The target is a helicase associated domain-containing protein from Microbacteriaceae.

Target sequence: MLLYEAFTELEGRTPRESTRARATLSDDERHLGEWARYQRRHEKQLNVYQHARLDVSPAFAWDIRAAAWERSFETCLAHRARTGKLPRLNGADPEEFALARWLGRQLRELQLGRLDATRGRQLEALLRR

Starting antibody Fv, numbered sequentially along each chain: VH: EVQLVESGGGLIQPGGSLRLSCVVSGFELFLYDMSWIRQAPGKGLEWVSVINYDGDTDYADSVKGRFTISRDSSQNTLYLQMNSLRAEDTAVYYCARLGVDSTAWGQGTLVTVSS VL: DIQMTQSPSPLSASVGDRVTITCQASQDINKYLNWYQQKPGKAPKLLIHDASSLQAGVPSRFSGSGSGTDFTFTISSLQPEDIATYYCQQLYNTRVTFGGGTKVEIK

This is the structural model for those sequences.
């Protein structure tokens, strides 16, 4: 845990977890990535203290996809707070453009019933303003 | 099944007005950017207008000030109000959902502007 | 607005030929270019999004490539049912624009 957090703070990113590119990683980074994958695979075998420690870590995420979704959603909220509008397809602003494409896909997933209820409510509230 | 059905086209004299409707079924139109695209007889596709999922609108320069895009959630319907019509507005008008990796189009409705 | 220049127009080819259509954008649009097929009396149908990503159900003889300003659409072996007009379209901003179209005909 401490080494994982230290790496993340020092490098500004989490340790890489790719099994395909493992031979290109330093020994330290490879071991940290393997440790993170191991914790996720063995979540049910952790005691209450170990689980709580991972839960509150600023670096570790149980579900990397869920954490990425939440970051993108929060970025949409921040964009609206700054500009008064949701992100648009604006190629001149690559960050806004990428966020608008992400949002467009999420709204389609909402329509198709492919989002859980919490995410659906978040997106509906985002549009409601 | 996703369907978009345009109506309201017809023959009109220059300077006249028409309102096109696009009734949508199979999806909630307010979750998407919705567009009007037109095609003059024997010509290519031309974007006319968009209404974004947050309700903001934009128009091609050739129609700005004369055309107004709008939508009605209770009827799941997209509209195009066309005023001060000109001969060059003669086209088939399509209602379209232009998504990043998917699209849906109506069958089109013909608007003919002629003396 | 972003101008899209498409060539050739028209194009005549025989069944089984390789058909190539090009599209040039007036500015860098990255990969954010779509290809449509339109048959007479019908609405356009999306074949390819993001320059090279085939839509589900689209035959593998259709392909696209390119980035930046220059894009290519290819039918590897023209079939009779591929007679149509093909359009490129940018989705780099909400003010979408289309190429002028390429009508593909059988000789």
């Amino acid at each position: 845990m401490l080494l994982y957090e230290a790496f993340t703070e020092l490098e500004g990113r989490t340790p890489r977890e790719s099994t395909r590119a493992r031979a290109t990683l330093s020994d330290d980074e490879r071991h940290l990535g393997e440790w993170a994958r191991y914790q996720r695979r063995h979540e049910k075998q952790l005691n209450v203290y170990q689980h709580a420690r991972l839960d509150v870590s600023p670096a570790f995420a149980w579900d990397i996809r869920a954490a990425a979704w939440e970051r993108s959603f929060e970025t949409c909220l921040a964009h609206r707070a700054r500009t008064g509008k949701l992100p648009r397809l604006n190629g001149a602003d690559p960050e806004e453009f990428a966020l608008a494409r992400w949002l467009g896909r999420q709204l389609r997933e909402l329509q198709l019933g492919r989002l859980d209820a919490t995410r659906g409510r978040q997106l509906e509230a985002l549009l409601r303003r | 099944e996703v369907q978009l059905v345009e109506s309201g086209g017809g023959l009109i004299q220059p300077g006249g007005s028409l309102r096109l409707s696009c009734v949508v079924s199979g999806f909630e139109l307010f979750l998407y950017d919705m567009s009007w695209i037109r095609q003059a007889p024997g010509k290519g596709l031309e974007w006319v207008s968009v209404i974004n999922y947050d309700g903001d609108t934009d128009y091609a320069d050739s129609v700005k000030g004369r055309f107004t895009i709008s939508r009605d959630s209770s009827q799941n319907t997209l509209y195009l109000q066309m005023n001060s019509l000109r001969a060059e507005d003669t086209a088939v008008y399509y209602c379209a959902r232009l998504g990043v990796d998917s699209t849906a189009w109506g069958q089109g409705t013909l608007v003919t502007v002629s003396s | 607005d972003i101008q899209m220049t498409q060539s050739p127009s028209p194009l005549s080819a025989s069944v089984g030929d390789r058909v190539t259509i090009t599209c040039q954008a007036s500015q860098d649009i990255n990969k954010y270019l779509n290809w449509y097929q339109q048959k007479p009396g019908k609405a356009p149908k999306l074949l390819i999004h993001d320059a090279s990503s085939l839509q589900a159900g689209v035959p593998s003889r259709f392909s696209g490539s390119g980035s930046g300003t220059d894009f290519t659409f290819t039918i590897s072996s023209l079939q009779p049912e591929d007679i149509a007009t093909y359009y490129c379209q940018q989705l780099y901003n909400t003010r979408v624009t289309f190429g002028g179209g390429t009508k593909v005909e059988i000789k």

Every structure and effect described here comes from a computer prediction, and none has been measured.

Problem: Heavy-chain Ser102, in CDR-H3, hydrogen-bonds to Arg108 on a target helix. What follows from changing serine 102 to leucine?

Solution: Predicted binding is weaker, and the starting design remains the current lead. The variant cannot be placed reliably on the target, so its contacts are unknown. Leucine has no hydroxyl to offer the arginine, and its greasy bulk may fit poorly beside a charged group.

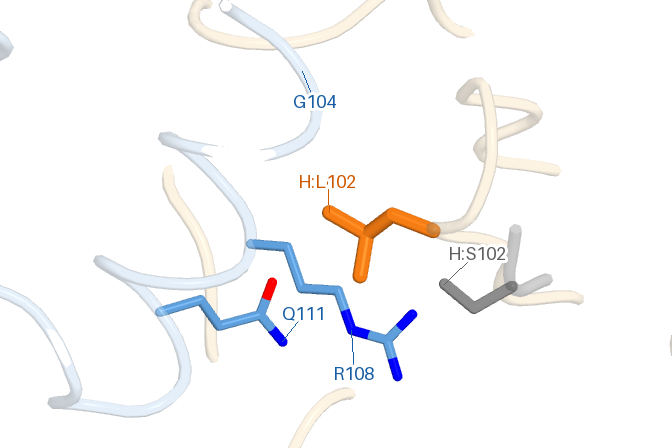
Heavy-chain serine 102 to leucine is shown with target Gly104, Arg108 and Gln111, with the old side chain in gray, the new one in orange and target residues in blue. In every panel, a dashed line is a polar contact in that particular model; the text follows the consensus of the predictions, so the two can differ.

Problem: Light-chain Leu91, in CDR-L3, rests against Leu89 in a target loop. How does changing leucine 91 to isoleucine affect the complex?

Solution: The edit is predicted to destabilize the complex and is dropped. Ile91 only grazes target Leu89 and Phe97, and heavy-chain Asp54 loses its hydrogen bond to the backbone of target Leu86. Isoleucine branches closer to the backbone than leucine does, which probably leaves it poorly shaped to reach either hydrophobic partner.

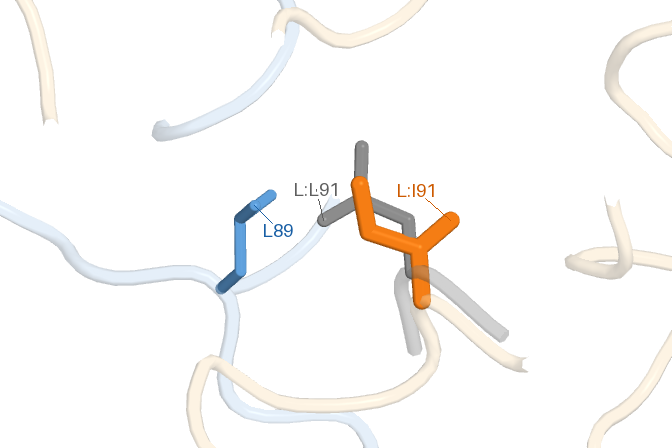
Light-chain leucine 91 to isoleucine is shown with target Leu89.

Problem: The same light-chain position, packed against target Leu89, takes another edit, leucine 91 to phenylalanine. What is the effect?

Solution: Predicted binding is stronger, and this variant becomes the current lead. Phe91 packs against Phe97, on a target helix, in place of Leu89. Light-chain Tyr92 gains a hydrogen bond to the backbone of target Ala92, while light-chain Tyr32 loses touch with target Arg101. The longer, flat side chain probably reaches an aromatic partner that neither leucine nor isoleucine engages well.

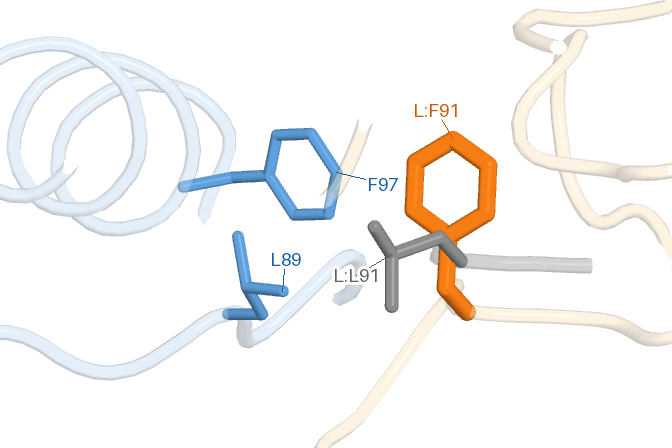
Light-chain leucine 91 to phenylalanine is shown with target Leu89 and Phe97.

Problem: Light-chain Thr94, in CDR-L3, forms a backbone-to-backbone hydrogen bond with target Leu89. What happens on changing threonine 94 to serine?

Solution: The result is a predicted loss, so the current lead keeps threonine. Ser94 only brushes Leu89, and the hydrogen bond is gone. Because that bond involves no side chain, the effect is probably indirect: removing a methyl group may let the loop settle differently in this particular design.

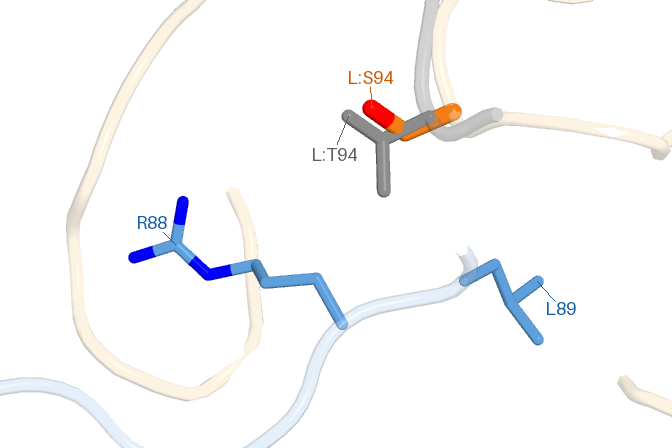
Light-chain threonine 94 to serine is shown with target Arg88 and Leu89.

Problem: Heavy-chain Asn52, in CDR-H2, lies against Arg88 in the target loop. How does a variant changing asparagine 52 to glycine compare with the current lead?

Solution: Predicted binding is about the same, and the edit is not kept. Gly52 hardly meets Arg88, and heavy-chain Asp54 loses its hydrogen bond to the backbone of target Leu86. Neither contact seems essential in this setting.

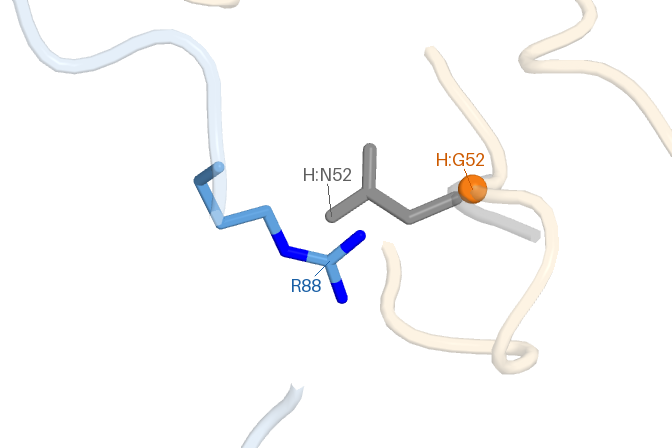
Heavy-chain asparagine 52 to glycine is shown with target Arg88.

Problem: One variant changes heavy-chain leucine 31 to phenylalanine and light-chain tyrosine 32 to asparagine. Heavy-chain Leu31, in CDR-H1, touches target Gln111, and light-chain Tyr32, in CDR-L1, touches target Phe97. What do the edits do together?

Solution: They leave predicted binding essentially unchanged, and neither is carried forward. Heavy-chain Phe31 spreads across target Leu107, Leu110, Gln111, Glu124 and Leu127, although heavy-chain Phe27 loses contact with Gln111. Light-chain Asn32 still meets Phe97. A gain at one position may offset a loss at the other, or both edits may be neutral; this variant cannot separate them.

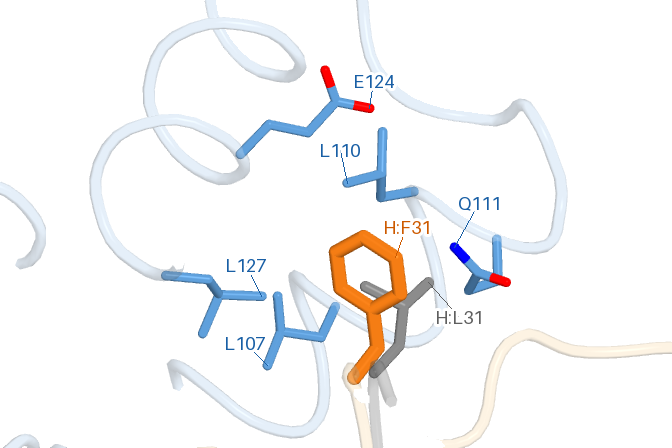
Heavy-chain leucine 31 to phenylalanine is shown with target Leu107, Leu110, Gln111, Glu124 and Leu127.

Problem: Light-chain Tyr32 packs against target Phe97 in the current lead. What comes of changing tyrosine 32 to isoleucine?

Solution: Predicted binding is far weaker, and the edit is discarded. No dependable bound arrangement emerges, so contacts cannot explain the drop. Asparagine was tolerated here, albeit alongside another edit, so isoleucine's branched shape may matter more than the missing ring.

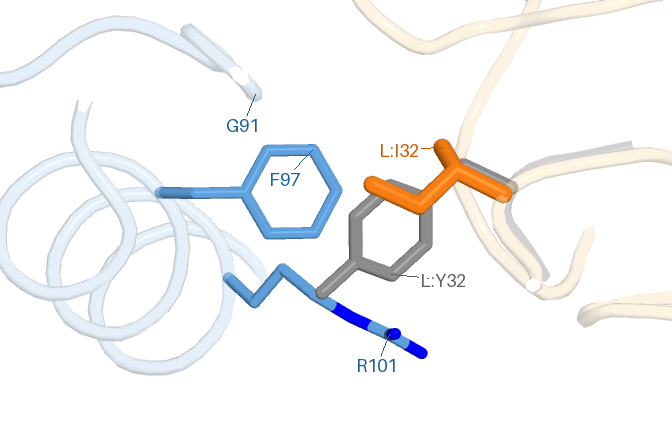
Light-chain tyrosine 32 to isoleucine is shown with target Gly91, Phe97 and Arg101.

Problem: Heavy-chain Phe30, in CDR-H1, has no consistent contact with the target. What is expected from changing phenylalanine 30 to arginine?

Solution: The edit is predicted to boost binding and joins light-chain Phe91 in the current lead. Arg30 forms a salt bridge with Glu124 on a target helix, and neighbouring heavy-chain Leu31 now packs against target Leu107. A long, positive side chain apparently turns an idle position into a partner for the acid.

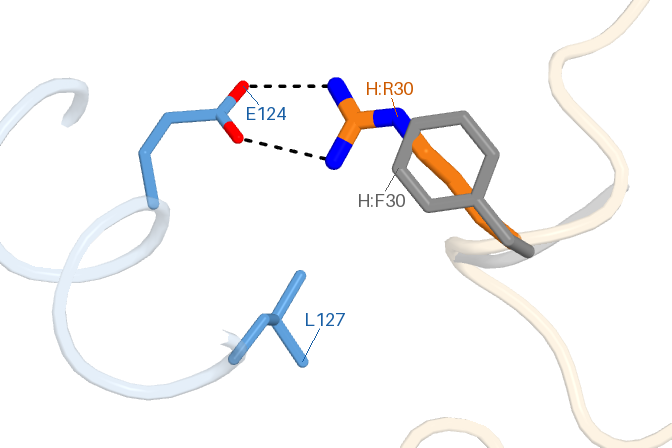
Heavy-chain phenylalanine 30 to arginine is shown with target Glu124 and Leu127.

Problem: A variant combines heavy-chain arginine 30 to lysine with heavy-chain aspartate 56 to isoleucine. Arg30 pairs with target Glu124, while Asp56, in CDR-H2, packs against and forms salt bridges with target Lys85 and Arg88. How does the combination fare?

Solution: It is predicted to diminish binding, and the current lead stands. Lys30 keeps the positive charge but misses Glu124, only skimming target Leu127. Ile56 touches Lys85 but cannot form salt bridges. Lysine's shorter reach or the loss of the acid could be responsible, and neither edit can be blamed individually.

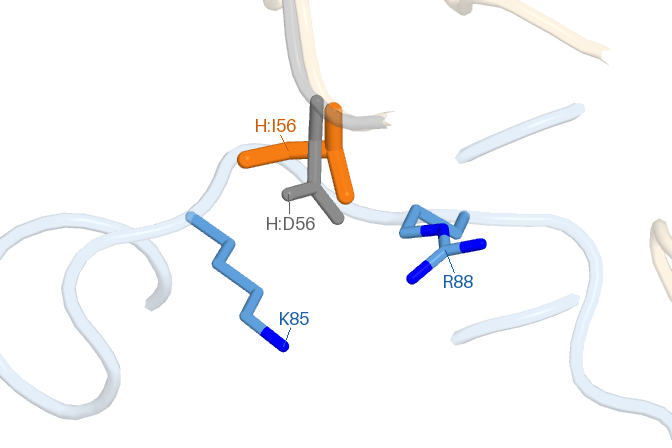
Heavy-chain aspartate 56 to isoleucine is shown with target Lys85 and Arg88.

Problem: Heavy-chain Tyr32, in CDR-H1, leans on Gln111 in a target helix. What does changing tyrosine 32 to alanine do?

Solution: This edit is predicted to weaken binding and is set aside. Ala32 makes no lasting target contact, and heavy-chain Leu31 leaves target Leu107. In the light chain, Phe91 shifts from target Phe97 to Leu89, Tyr92 loses its bond to target Ala92, and Tyr32 regains target Arg101. Changes this widespread suggest that the heavy-chain ring helps set how the whole antibody sits.

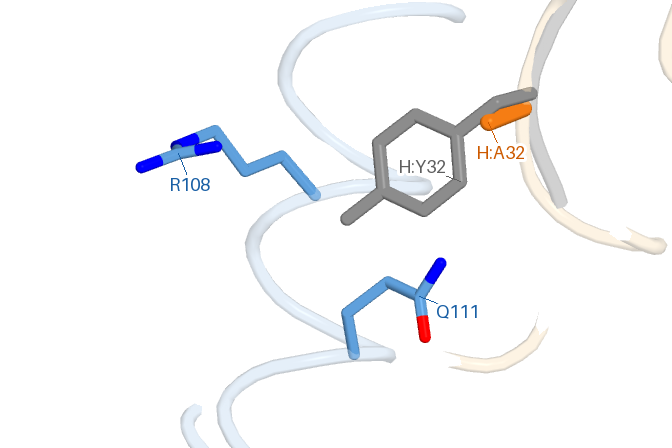
Heavy-chain tyrosine 32 to alanine is shown with target Arg108 and Gln111.

Problem: On the light chain, Tyr32 lies against target Phe97. How does the complex respond to changing tyrosine 32 to phenylalanine?

Solution: There is no clear predicted gain or loss, and tyrosine stays. Phe32 preserves the packing against Phe97, so the hydroxyl appears dispensable. Tyrosine, phenylalanine and asparagine all carry a flat group and are unbranched at the first side-chain carbon, which may be what sets them apart from isoleucine.

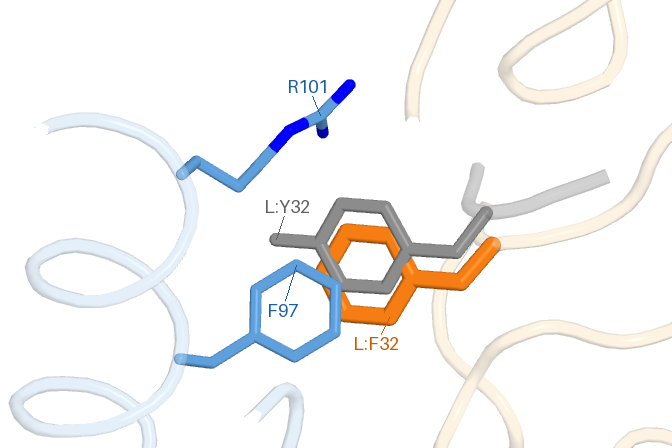
Light-chain tyrosine 32 to phenylalanine is shown with target Phe97 and Arg101.

Problem: Heavy-chain Tyr53, in CDR-H2, packs among target Leu86, Leu103, Leu107 and Leu127 and hydrogen-bonds to the backbone of target Pro87. What results from changing tyrosine 53 to arginine?

Solution: Predicted binding holds roughly level, and the current lead is unchanged. Arg53 keeps only the contacts with Leu86 and Leu107, probably through its hydrocarbon stem. Heavy-chain Leu31 also stops packing against target Leu110, as does heavy-chain Asp56 against target Arg88. Despite its broad footprint, tyrosine seems replaceable by a residue that still covers Leu86 and Leu107.

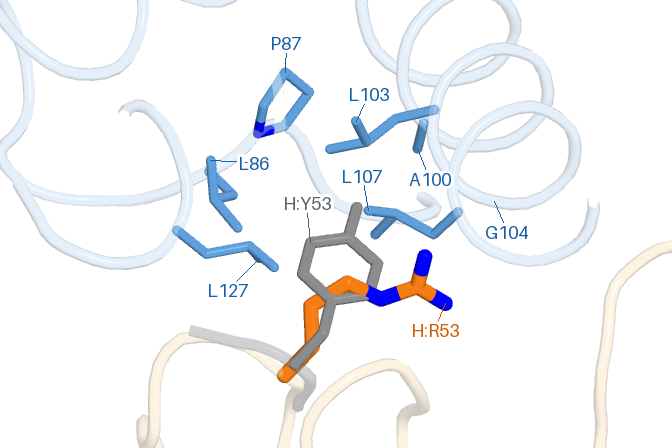
Heavy-chain tyrosine 53 to arginine is shown with target Leu86, Pro87, Leu103, Leu107 and Leu127.

Problem: Heavy-chain Asp56 packs against target Lys85 and Arg88 and pairs with their charges. What is the effect of changing aspartate 56 to glutamate?

Solution: The edit makes little difference to predicted binding and is not adopted. Glu56 touches both residues but no longer forms the salt bridges. Those exact pairings therefore seem optional, though a negative charge near this basic loop may still help.

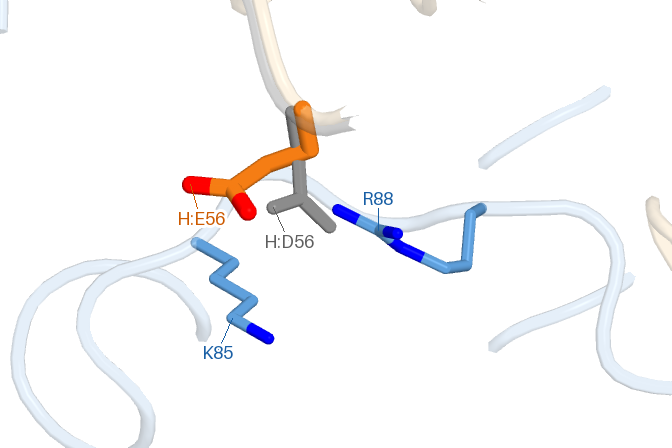
Heavy-chain aspartate 56 to glutamate is shown with target Lys85 and Arg88.

Problem: A variant pairs heavy-chain tyrosine 53 to valine with light-chain threonine 94 to serine. Tyr53 sits among target Leu86, Leu103, Leu107 and Leu127 and bonds to the target Pro87 backbone. In the current lead, Thr94 only grazes target Arg88 and Leu89. How does this variant compare?

Solution: The pair is predicted to strengthen binding, and both edits enter the current lead. Val53 packs against Leu86 and Leu107, and Ser94 makes a backbone-to-backbone hydrogen bond with Leu89. Heavy-chain Asp56 stops packing against target Arg88 but keeps the salt bridge. Compact valine may suit the leucine patch and let the loops reseat. However, valine is never tested alone, and serine alone gave a predicted loss in an earlier lead, so neither earns the credit. Both serine variants fit the idea that the backbone bond matters and that its formation depends on the surrounding design.

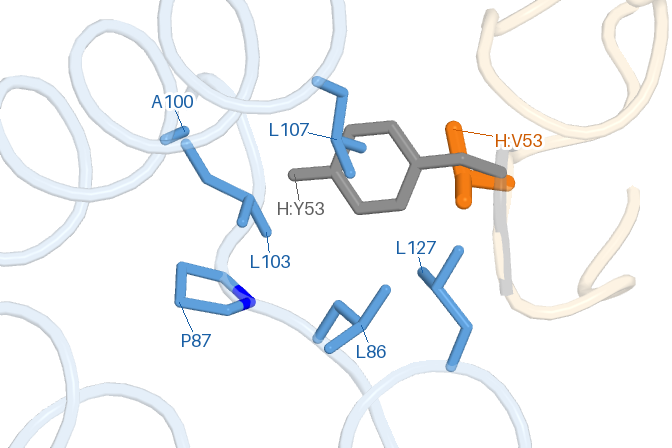
Heavy-chain tyrosine 53 to valine is shown with target Leu86, Pro87, Leu103, Leu107 and Leu127.

This variant is the best design overall. It differs from the start by heavy-chain Arg30 and Val53 and light-chain Phe91 and Ser94. Its predicted binding is far stronger than the starting design's, and its interface is modelled with confidence.

Final sequence: VH: EVQLVESGGGLIQPGGSLRLSCVVSGFELRLYDMSWIRQAPGKGLEWVSVINVDGDTDYADSVKGRFTISRDSSQNTLYLQMNSLRAEDTAVYYCARLGVDSTAWGQGTLVTVSS VL: DIQMTQSPSPLSASVGDRVTITCQASQDINKYLNWYQQKPGKAPKLLIHDASSLQAGVPSRFSGSGSGTDFTFTISSLQPEDIATYYCQQFYNSRVTFGGGTKVEIK

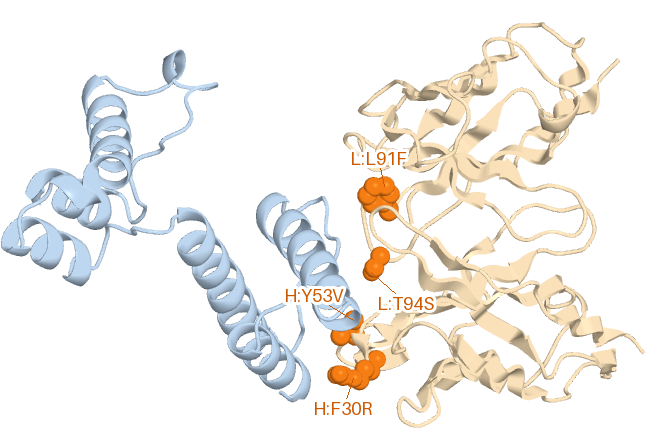
The whole final complex is shown with the target in pale blue, the binder in pale orange and the side chains that differ from the start as orange spheres.

Along the target's helices, the predictions favor an aromatic ring at light-chain 91 against target Phe97, accompanied by tyrosine or phenylalanine at light-chain 32. They also favor arginine at heavy-chain 30 for target Glu124, a large side chain such as tyrosine at heavy-chain 32 against target Gln111, and small, polar serine at heavy-chain 102 for target Arg108. Heavy-chain 31 and 53 supply hydrophobic cover around target Leu107, and 53 need not be large.

At the target's loop, the favored design places acids at heavy-chain 54 and 56 near target Lys85 and Arg88, while light-chain 92 and 94 make backbone hydrogen bonds to target Gly91 and Leu89. The predictions argue against isoleucine at light-chain 32 or 91, leucine at heavy-chain 102, alanine at heavy-chain 32, and the combination of heavy-chain Lys30 and Ile56. Serine at light-chain 94 is favored only in the company of heavy-chain Val53.